A tryptophan on a β-strand anchors this site on an archaeal OB domain-containing protein, with further aromatic side chains and several arginines around it. The starting design, an 88-residue helical minibinder, met this surface mainly through helices 1 and 4. All structures and binding effects described here were computed, not measured.

Target sequence: MKAKDLRAESKVDSIELTVTSKGEVREFSSRSGAVGKVCDCKVKDADGDELQVTLWNEEIERVQANDRIRISNGWVREWRGNLQVSAGRYGRLEVLK

Starting binder: GSEEEEIDRIIDVILEVVWEARESPLSYEEVADLLEEAARDPELPRRVRRVLREIARRFRRMGEEGETYEDYNDLYLKARSLIAEEFQ

Modelled complex:
Amino acid sequence: MKAKDLRAESKVDSIELTVTSKGEVREFSSRSGAVGKVCDCKVKDADGDELQVTLWNEEIERVQANDRIRISNGWVREWRGNLQVSAGRYGRLEVLK
Amino acid sequence: GSEEEEIDRIIDVILEVVWEARESPLSYEEVADLLEEAARDPELPRRVRRVLREIARRFRRMGEEGETYEDYNDLYLKARSLIAEEFQ
Repeated sequence: MKAKDLRAESKVDSIELTVTSKGEVREFSSRSGAVGKVCDCKVKDADGDELQVTLWNEEIERVQANDRIRISNGWVREWRGNLQVSAGRYGRLEVLK
Repeated sequence: GSEEEEIDRIIDVILEVVWEARESPLSYEEVADLLEEAARDPELPRRVRRVLREIARRFRRMGEEGETYEDYNDLYLKARSLIAEEFQ
């Protein structure tokens, strides 16, 4: 799939992306004290179309700027005119060689 | 600007609630209850509290209409979309 094929409020079966930059890591805790981390990244597809990817927890450490990644079974939302994709609990994020 | 700071404060609250949903699946009603509770914090700016209550109301409505979400990530992204609507 390409970014142009994505629709807000929909699932994405598989998309390959290149990370252009990582945002700041936010650390947070739930009311029960469970700690988590999240990081929004700027990415682009093979056509150069930009979108954002949300990384959670250990994904943040696995992914570096300029890495190629694949998100499978992810989810799409729109934020401030930009599409956001994340694998979350049910999907998969792979770093490609 | 101050709108960016307000949005950041709202996102922080959203992340706390979303992370709770990761540990134990929450209904939209339970998510709304947590957001309403967070909105009672007097240290939060008034607009932040008002937006949190509106987001809670929107999620509660979704639950009443029988909608579901896939997981904590989906909930987070839905919340981000609702924030955008409040600040457009």

## Mutant 1: Y76I

Binder Tyr76, on helix 4, rested against that tryptophan, the target's Trp56. With isoleucine there, the mutant scored far below the starting design, and the model could not place it reliably. A short, branched side chain probably could not replace the ring's broad contact.

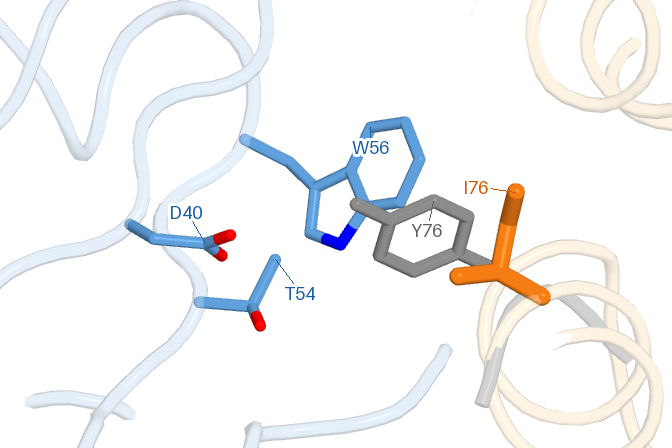
Y76I near target Asp40, Thr54 and Trp56, with the old side chain in gray, the new one in orange and target residues in blue. Throughout, dashed lines are the polar contacts of just the one model drawn; the text counts only contacts that most of the models share.

## Mutant 2: L15Q

On helix 1, binder Leu15 sat against the target's Phe28, Val38 and Trp56. The predicted effect of glutamine was strongly negative. No trustworthy binding arrangement emerged, plausibly because a polar amide is costly to bury in such a greasy patch.

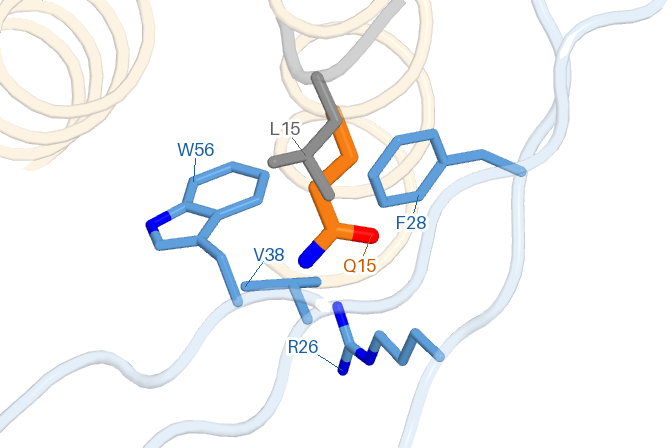
L15Q with target Arg26, Phe28, Val38 and Trp56.

## Mutant 3: Y76D

Here aspartate replaced binder Tyr76, the ring lying against target Trp56. This was a much poorer predicted binder than the start, again with an uncertain placement. Neither a small hydrophobe nor a small acid had served, suggesting that the position needs aromatic bulk.

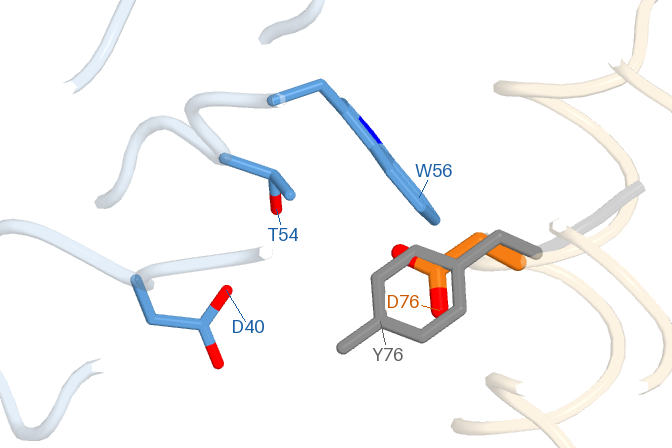
Y76D with target Asp40, Thr54 and Trp56.

## Mutant 4: Y72I and N73T

Both substitutions were on helix 4. Binder Tyr72 touched target Trp56, while Asn73 hydrogen-bonded to target Trp56 and Ser86 and lay against Gly88. The mutant scored far above the start and became the running best.

Ile72 still touched Trp56. Thr73 kept the hydrogen bond to that ring and nestled against target Thr54 and Ser86, and binder Asp71 now hydrogen-bonded to Ser86. The smaller, branched pair may have fitted the strands more closely, though neither substitution was tested alone.

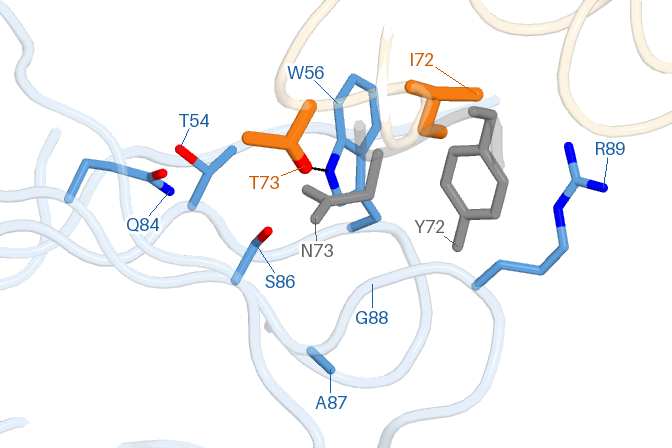
Y72I and N73T with target Thr54, Trp56, Gln84, Ser86, Ala87, Gly88 and Arg89.

## Mutant 5: E70L

Binder Glu70, in the loop before helix 4, leaned on target Trp75. Leucine made binding much less likely, by the model. It touched Trp75 too, so the contacts explain little. The acid may have been useful near the site's arginines.

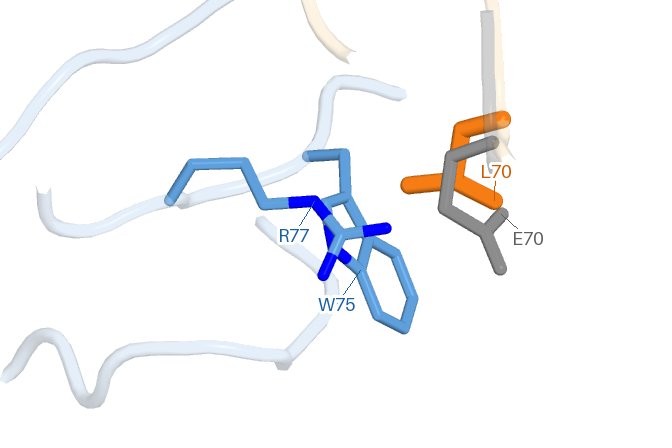
E70L with target Trp75 and Arg77.

## Mutant 6: D12E and L77K

Binder Asp12 formed a salt bridge with target Arg26, and binder Leu77 lay against the target's Arg77, Trp79 and Gln84. The pair scored below the running best.

Glu12 held no lasting contact. Lys77 reached target Asp40 for a salt bridge and kept a hydrogen bond from its backbone to Trp79, but lost the side-chain packing with Arg77 and Trp79. Either substitution could have been responsible.

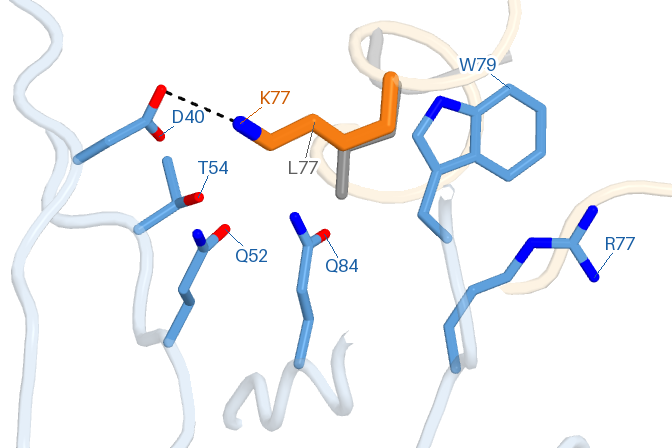
L77K with target Asp40, Gln52, Thr54, Arg77, Trp79 and Gln84.

## Mutant 7: E70R

This substitution reversed the charge of binder Glu70, the neighbor of target Trp75. The predicted effect was negative. Arginine kept that contact, but binder Asp71 lost its hydrogen bond to target Ser86. As with leucine, removing an acid near a basic surface may have been the cost.

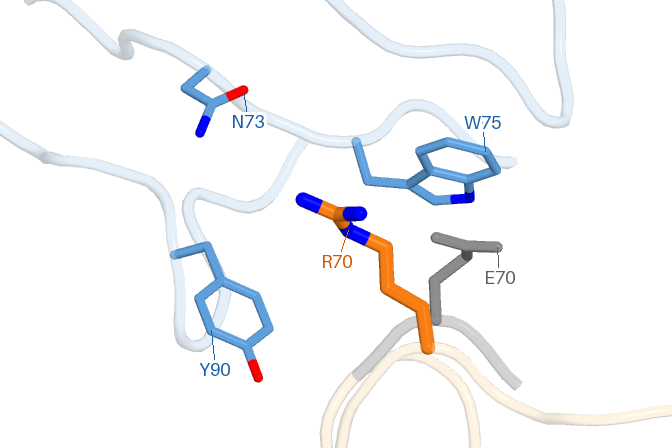
E70R with target Asn73, Trp75 and Tyr90.

## Mutant 8: R22G

Binder Arg22, on helix 1, only grazed target Asn57. Glycine produced a far poorer predicted binder. It made no stable contact, but so slight a loss hardly explains the result. More likely, glycine's flexibility weakened the helix.

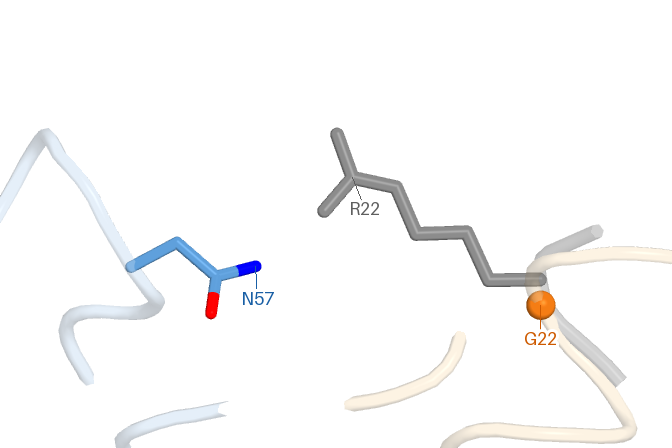
R22G with target Asn57.

## Mutant 9: I11L and L77H

Binder Ile11 rested on target Arg26, and binder Leu77 on the target's Arg77, Trp79 and Gln84. This mutant fell far below the running best in the predictions.

Leu11 preserved the Arg26 contact. His77 hydrogen-bonded to target Thr54 and still touched Arg77 and Gln84, but left Trp79. That loss is a plausible cause, although I11L may have contributed.

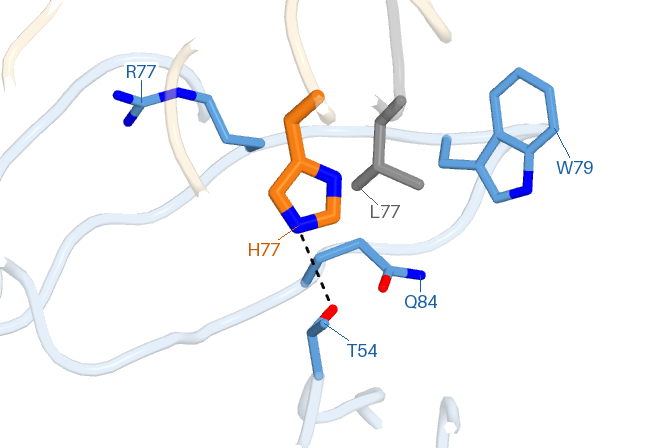
L77H with target Thr54, Arg77, Trp79 and Gln84.

## Mutant 10: D8E and P25K

Binder Asp8 held target Arg26 through a salt bridge and a backbone hydrogen bond, while the binder's loop residue Pro25 touched target Arg89. Together, the substitutions made binding less likely, by the model.

Glu8 kept both interactions, whereas Lys25 had no regular partner. Trading a rigid proline for a positive charge near an arginine could have hurt, but the effects were not separated.

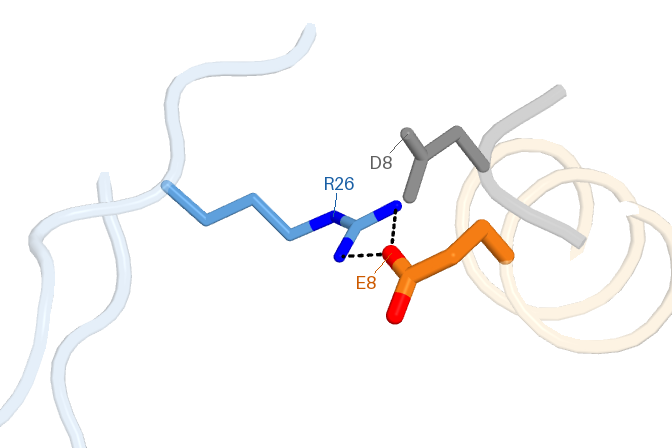
D8E with target Arg26.

## Mutant 11: K78E

Binder Lys78, on helix 4, sat close to the like-charged target Arg77. Glutamate had a large negative predicted effect. It did form a salt bridge with Arg77, so the contacts do not account for the outcome. Perhaps another acid beside binder Asp74 was unfavorable within the helix.

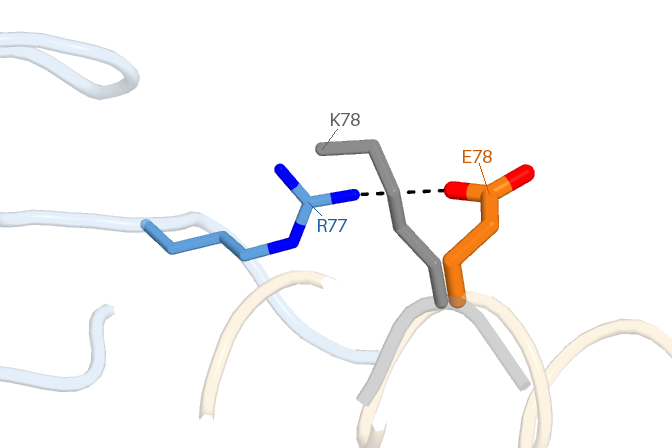
K78E with target Arg77.

## Mutant 12: L77Q

Binder Leu77, in contact with the target's Arg77, Trp79 and Gln84, was now changed alone. The mutant scored far below the running best.

Gln77 hydrogen-bonded to target Thr54 and stayed on Arg77, but gave up Trp79 and Gln84. Lysine, histidine and glutamine had all exchanged packing against Trp79 for a polar interaction, which suggests that this spot prefers a hydrophobe.

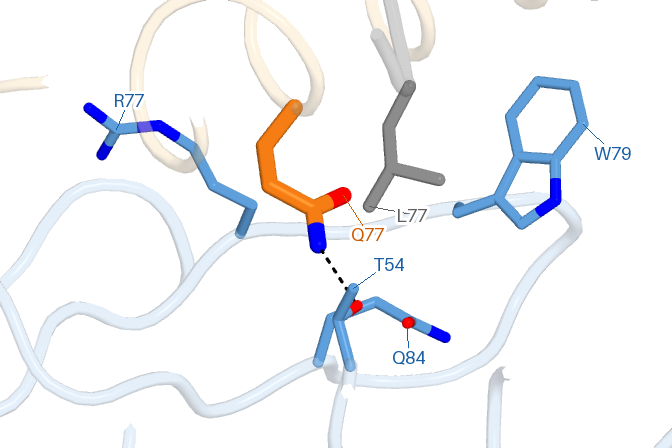
L77Q with target Thr54, Arg77, Trp79 and Gln84.

## Mutant 13: L34F and R80K

Binder Leu34, on helix 2, just brushed target Arg31, and binder Arg80 lay on target Trp79. The result was a much poorer predicted binder.

Phe34 made fuller contact with Arg31, and Lys80 kept Trp79 while pairing with target Asp40. Elsewhere, binder Leu77 slipped off Trp79 and binder Asp71 lost its bond to target Ser86. Either substitution might have disturbed the fit.

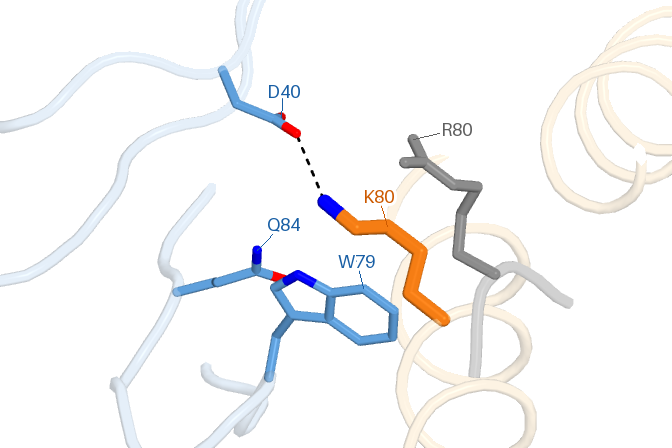
R80K with target Asp40, Trp79 and Gln84.

## Mutant 14: E16T

Binder Glu16, on helix 1, touched target Ser30 and Arg31. Threonine gave a better predicted binder, which was carried forward as the running best.

Thr16 retained those contacts and added a hydrogen bond to the backbone of target Ser29. Its short, hydroxyl-bearing side chain probably suited the strand's edge better than a long acid did.

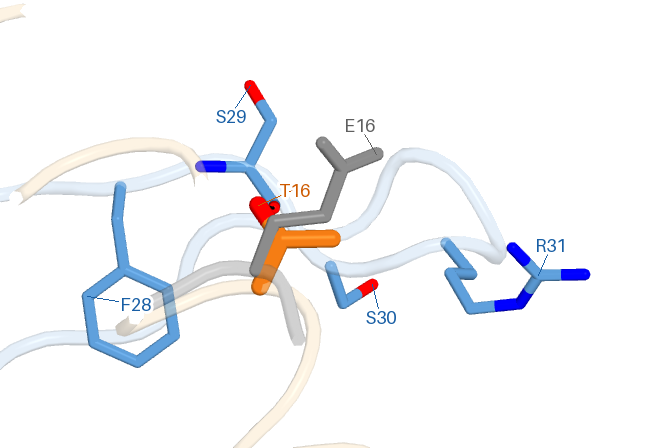
E16T with target Phe28, Ser29, Ser30 and Arg31.

## Mutant 15: Y69P

The binder's loop residue Tyr69 had no consistent contact with the target. With proline, the mutant scored below the running best. Pro69 made none either, but binder Pro25 lost target Arg89 and binder Thr16 lost target Arg31. A constrained loop may have shifted the helices.

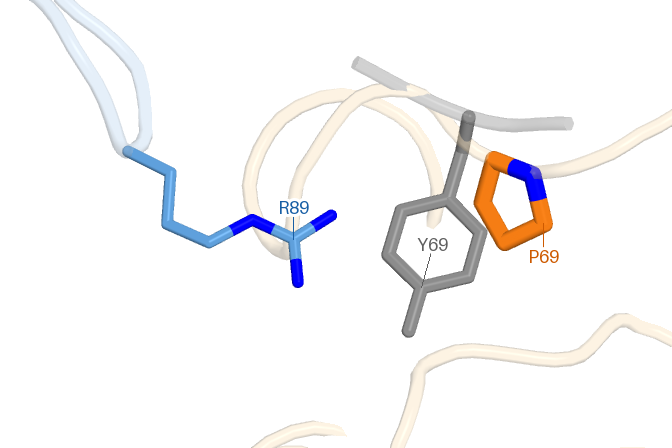
Y69P with target Arg89.

## Mutant 16: E70R and R80K

Binder Glu70 touched target Trp75, and binder Arg80 rested on target Trp79, near the target's own Arg80. The combined predicted effect was strongly negative.

Arg70 touched target Trp75 and Tyr90. Lys80 stayed on Trp79, hydrogen-bonded to it through the backbone and paired with target Asp40. However, binder Thr16 lost its packing against target Ser30 and Arg31, so local gains may have come at helix 1's expense.

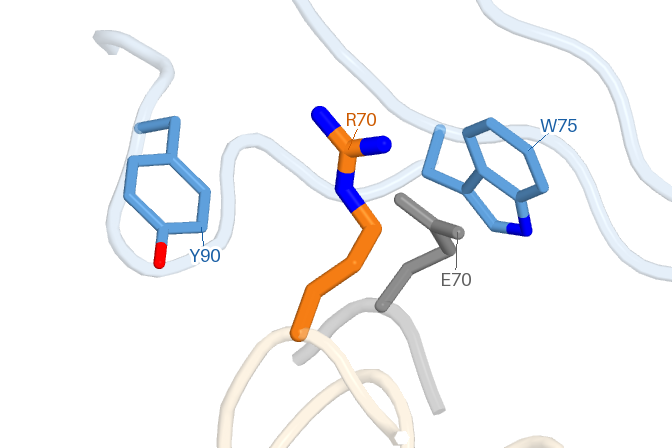
E70R with target Trp75 and Tyr90.

## Mutant 17: T16N and Y76I

Binder Thr16 bonded to the backbone of target Ser29 and touched Ser30 and Arg31, while binder Tyr76 lay against target Trp56. By the model, this mutant was far less likely to bind, and its position on the target was unresolved. Y76I alone had done the same to the starting design, so little can be inferred about Asn16.

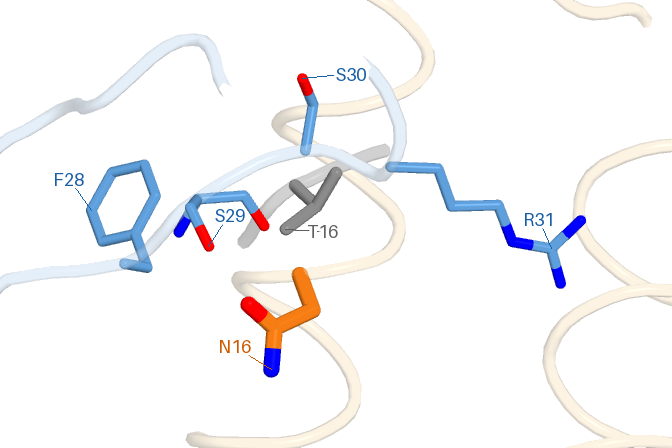
T16N with target Phe28, Ser29, Ser30 and Arg31.

## Mutant 18: E70R

Binder Glu70, still against target Trp75, was changed to arginine alone, now with Thr16 present. The mutant scored below the running best.

Arg70 kept Trp75, but binder Asp71 lost a hydrogen bond to the backbone of target Gly88, again suggesting that this loop does better with an acid. The drop was smaller than in mutant 16, implying that R80K had added a penalty there.

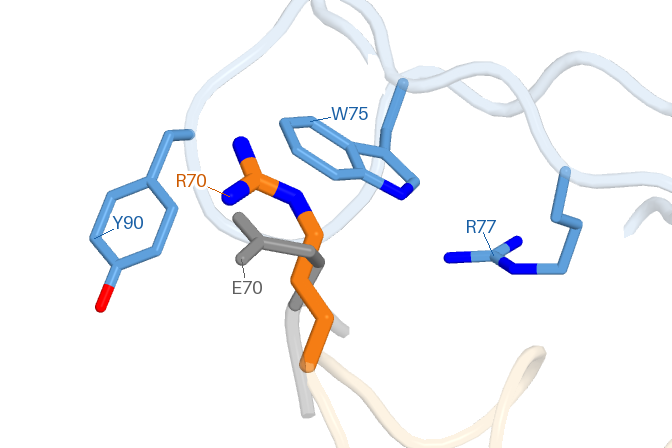
E70R with target Trp75, Arg77 and Tyr90.

## What this target wants

The best design was mutant 14, carrying E16T, Y72I and N73T. It scored far above the start, and its interface was predicted with confidence.

Final binder: GSEEEEIDRIIDVILTVVWEARESPLSYEEVADLLEEAARDPELPRRVRRVLREIARRFRRMGEEGETYEDITDLYLKARSLIAEEFQ

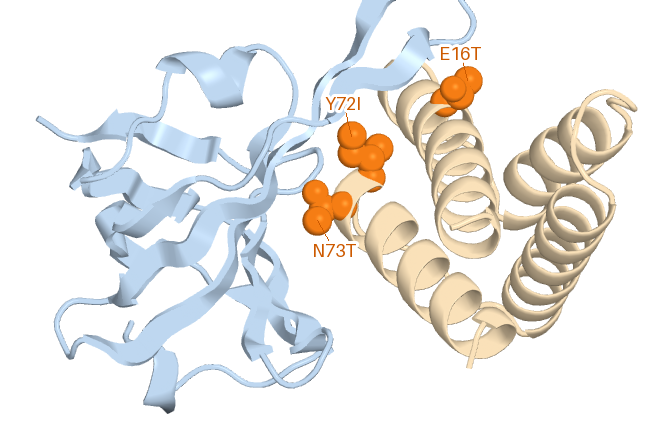
The final complex, with the target in pale blue, the binder in pale orange and side chains that differ from the start as orange spheres.

The predictions favor a largely hydrophobic center around target Trp56, supplied by binder Leu15, Trp19, Ile72 and Tyr76. Position 15 appears to need a nonpolar side chain and position 76 a large ring. Against target Trp79, they favor leucine at binder position 77 and arginine over lysine at 80.

Small hydroxyl-bearing residues suited the strands in the models: binder Thr16 at the backbone of target Ser29, and binder Thr73, introduced with Ile72, at target Trp56. Around the rim, binder Asp8 and Asp12 paired with target Arg26, Glu20 with Arg31, and Asp71 and Asp74 with Arg77. Glutamate was preferred at binder position 70, beside target Trp75.

The predictions argue against polar residues at binder positions 15 and 77, glycine at 22 and proline at 69. They also caution against chasing salt bridges, since the new ones made by binder positions 77, 78 and 80 all came in poorer predicted binders.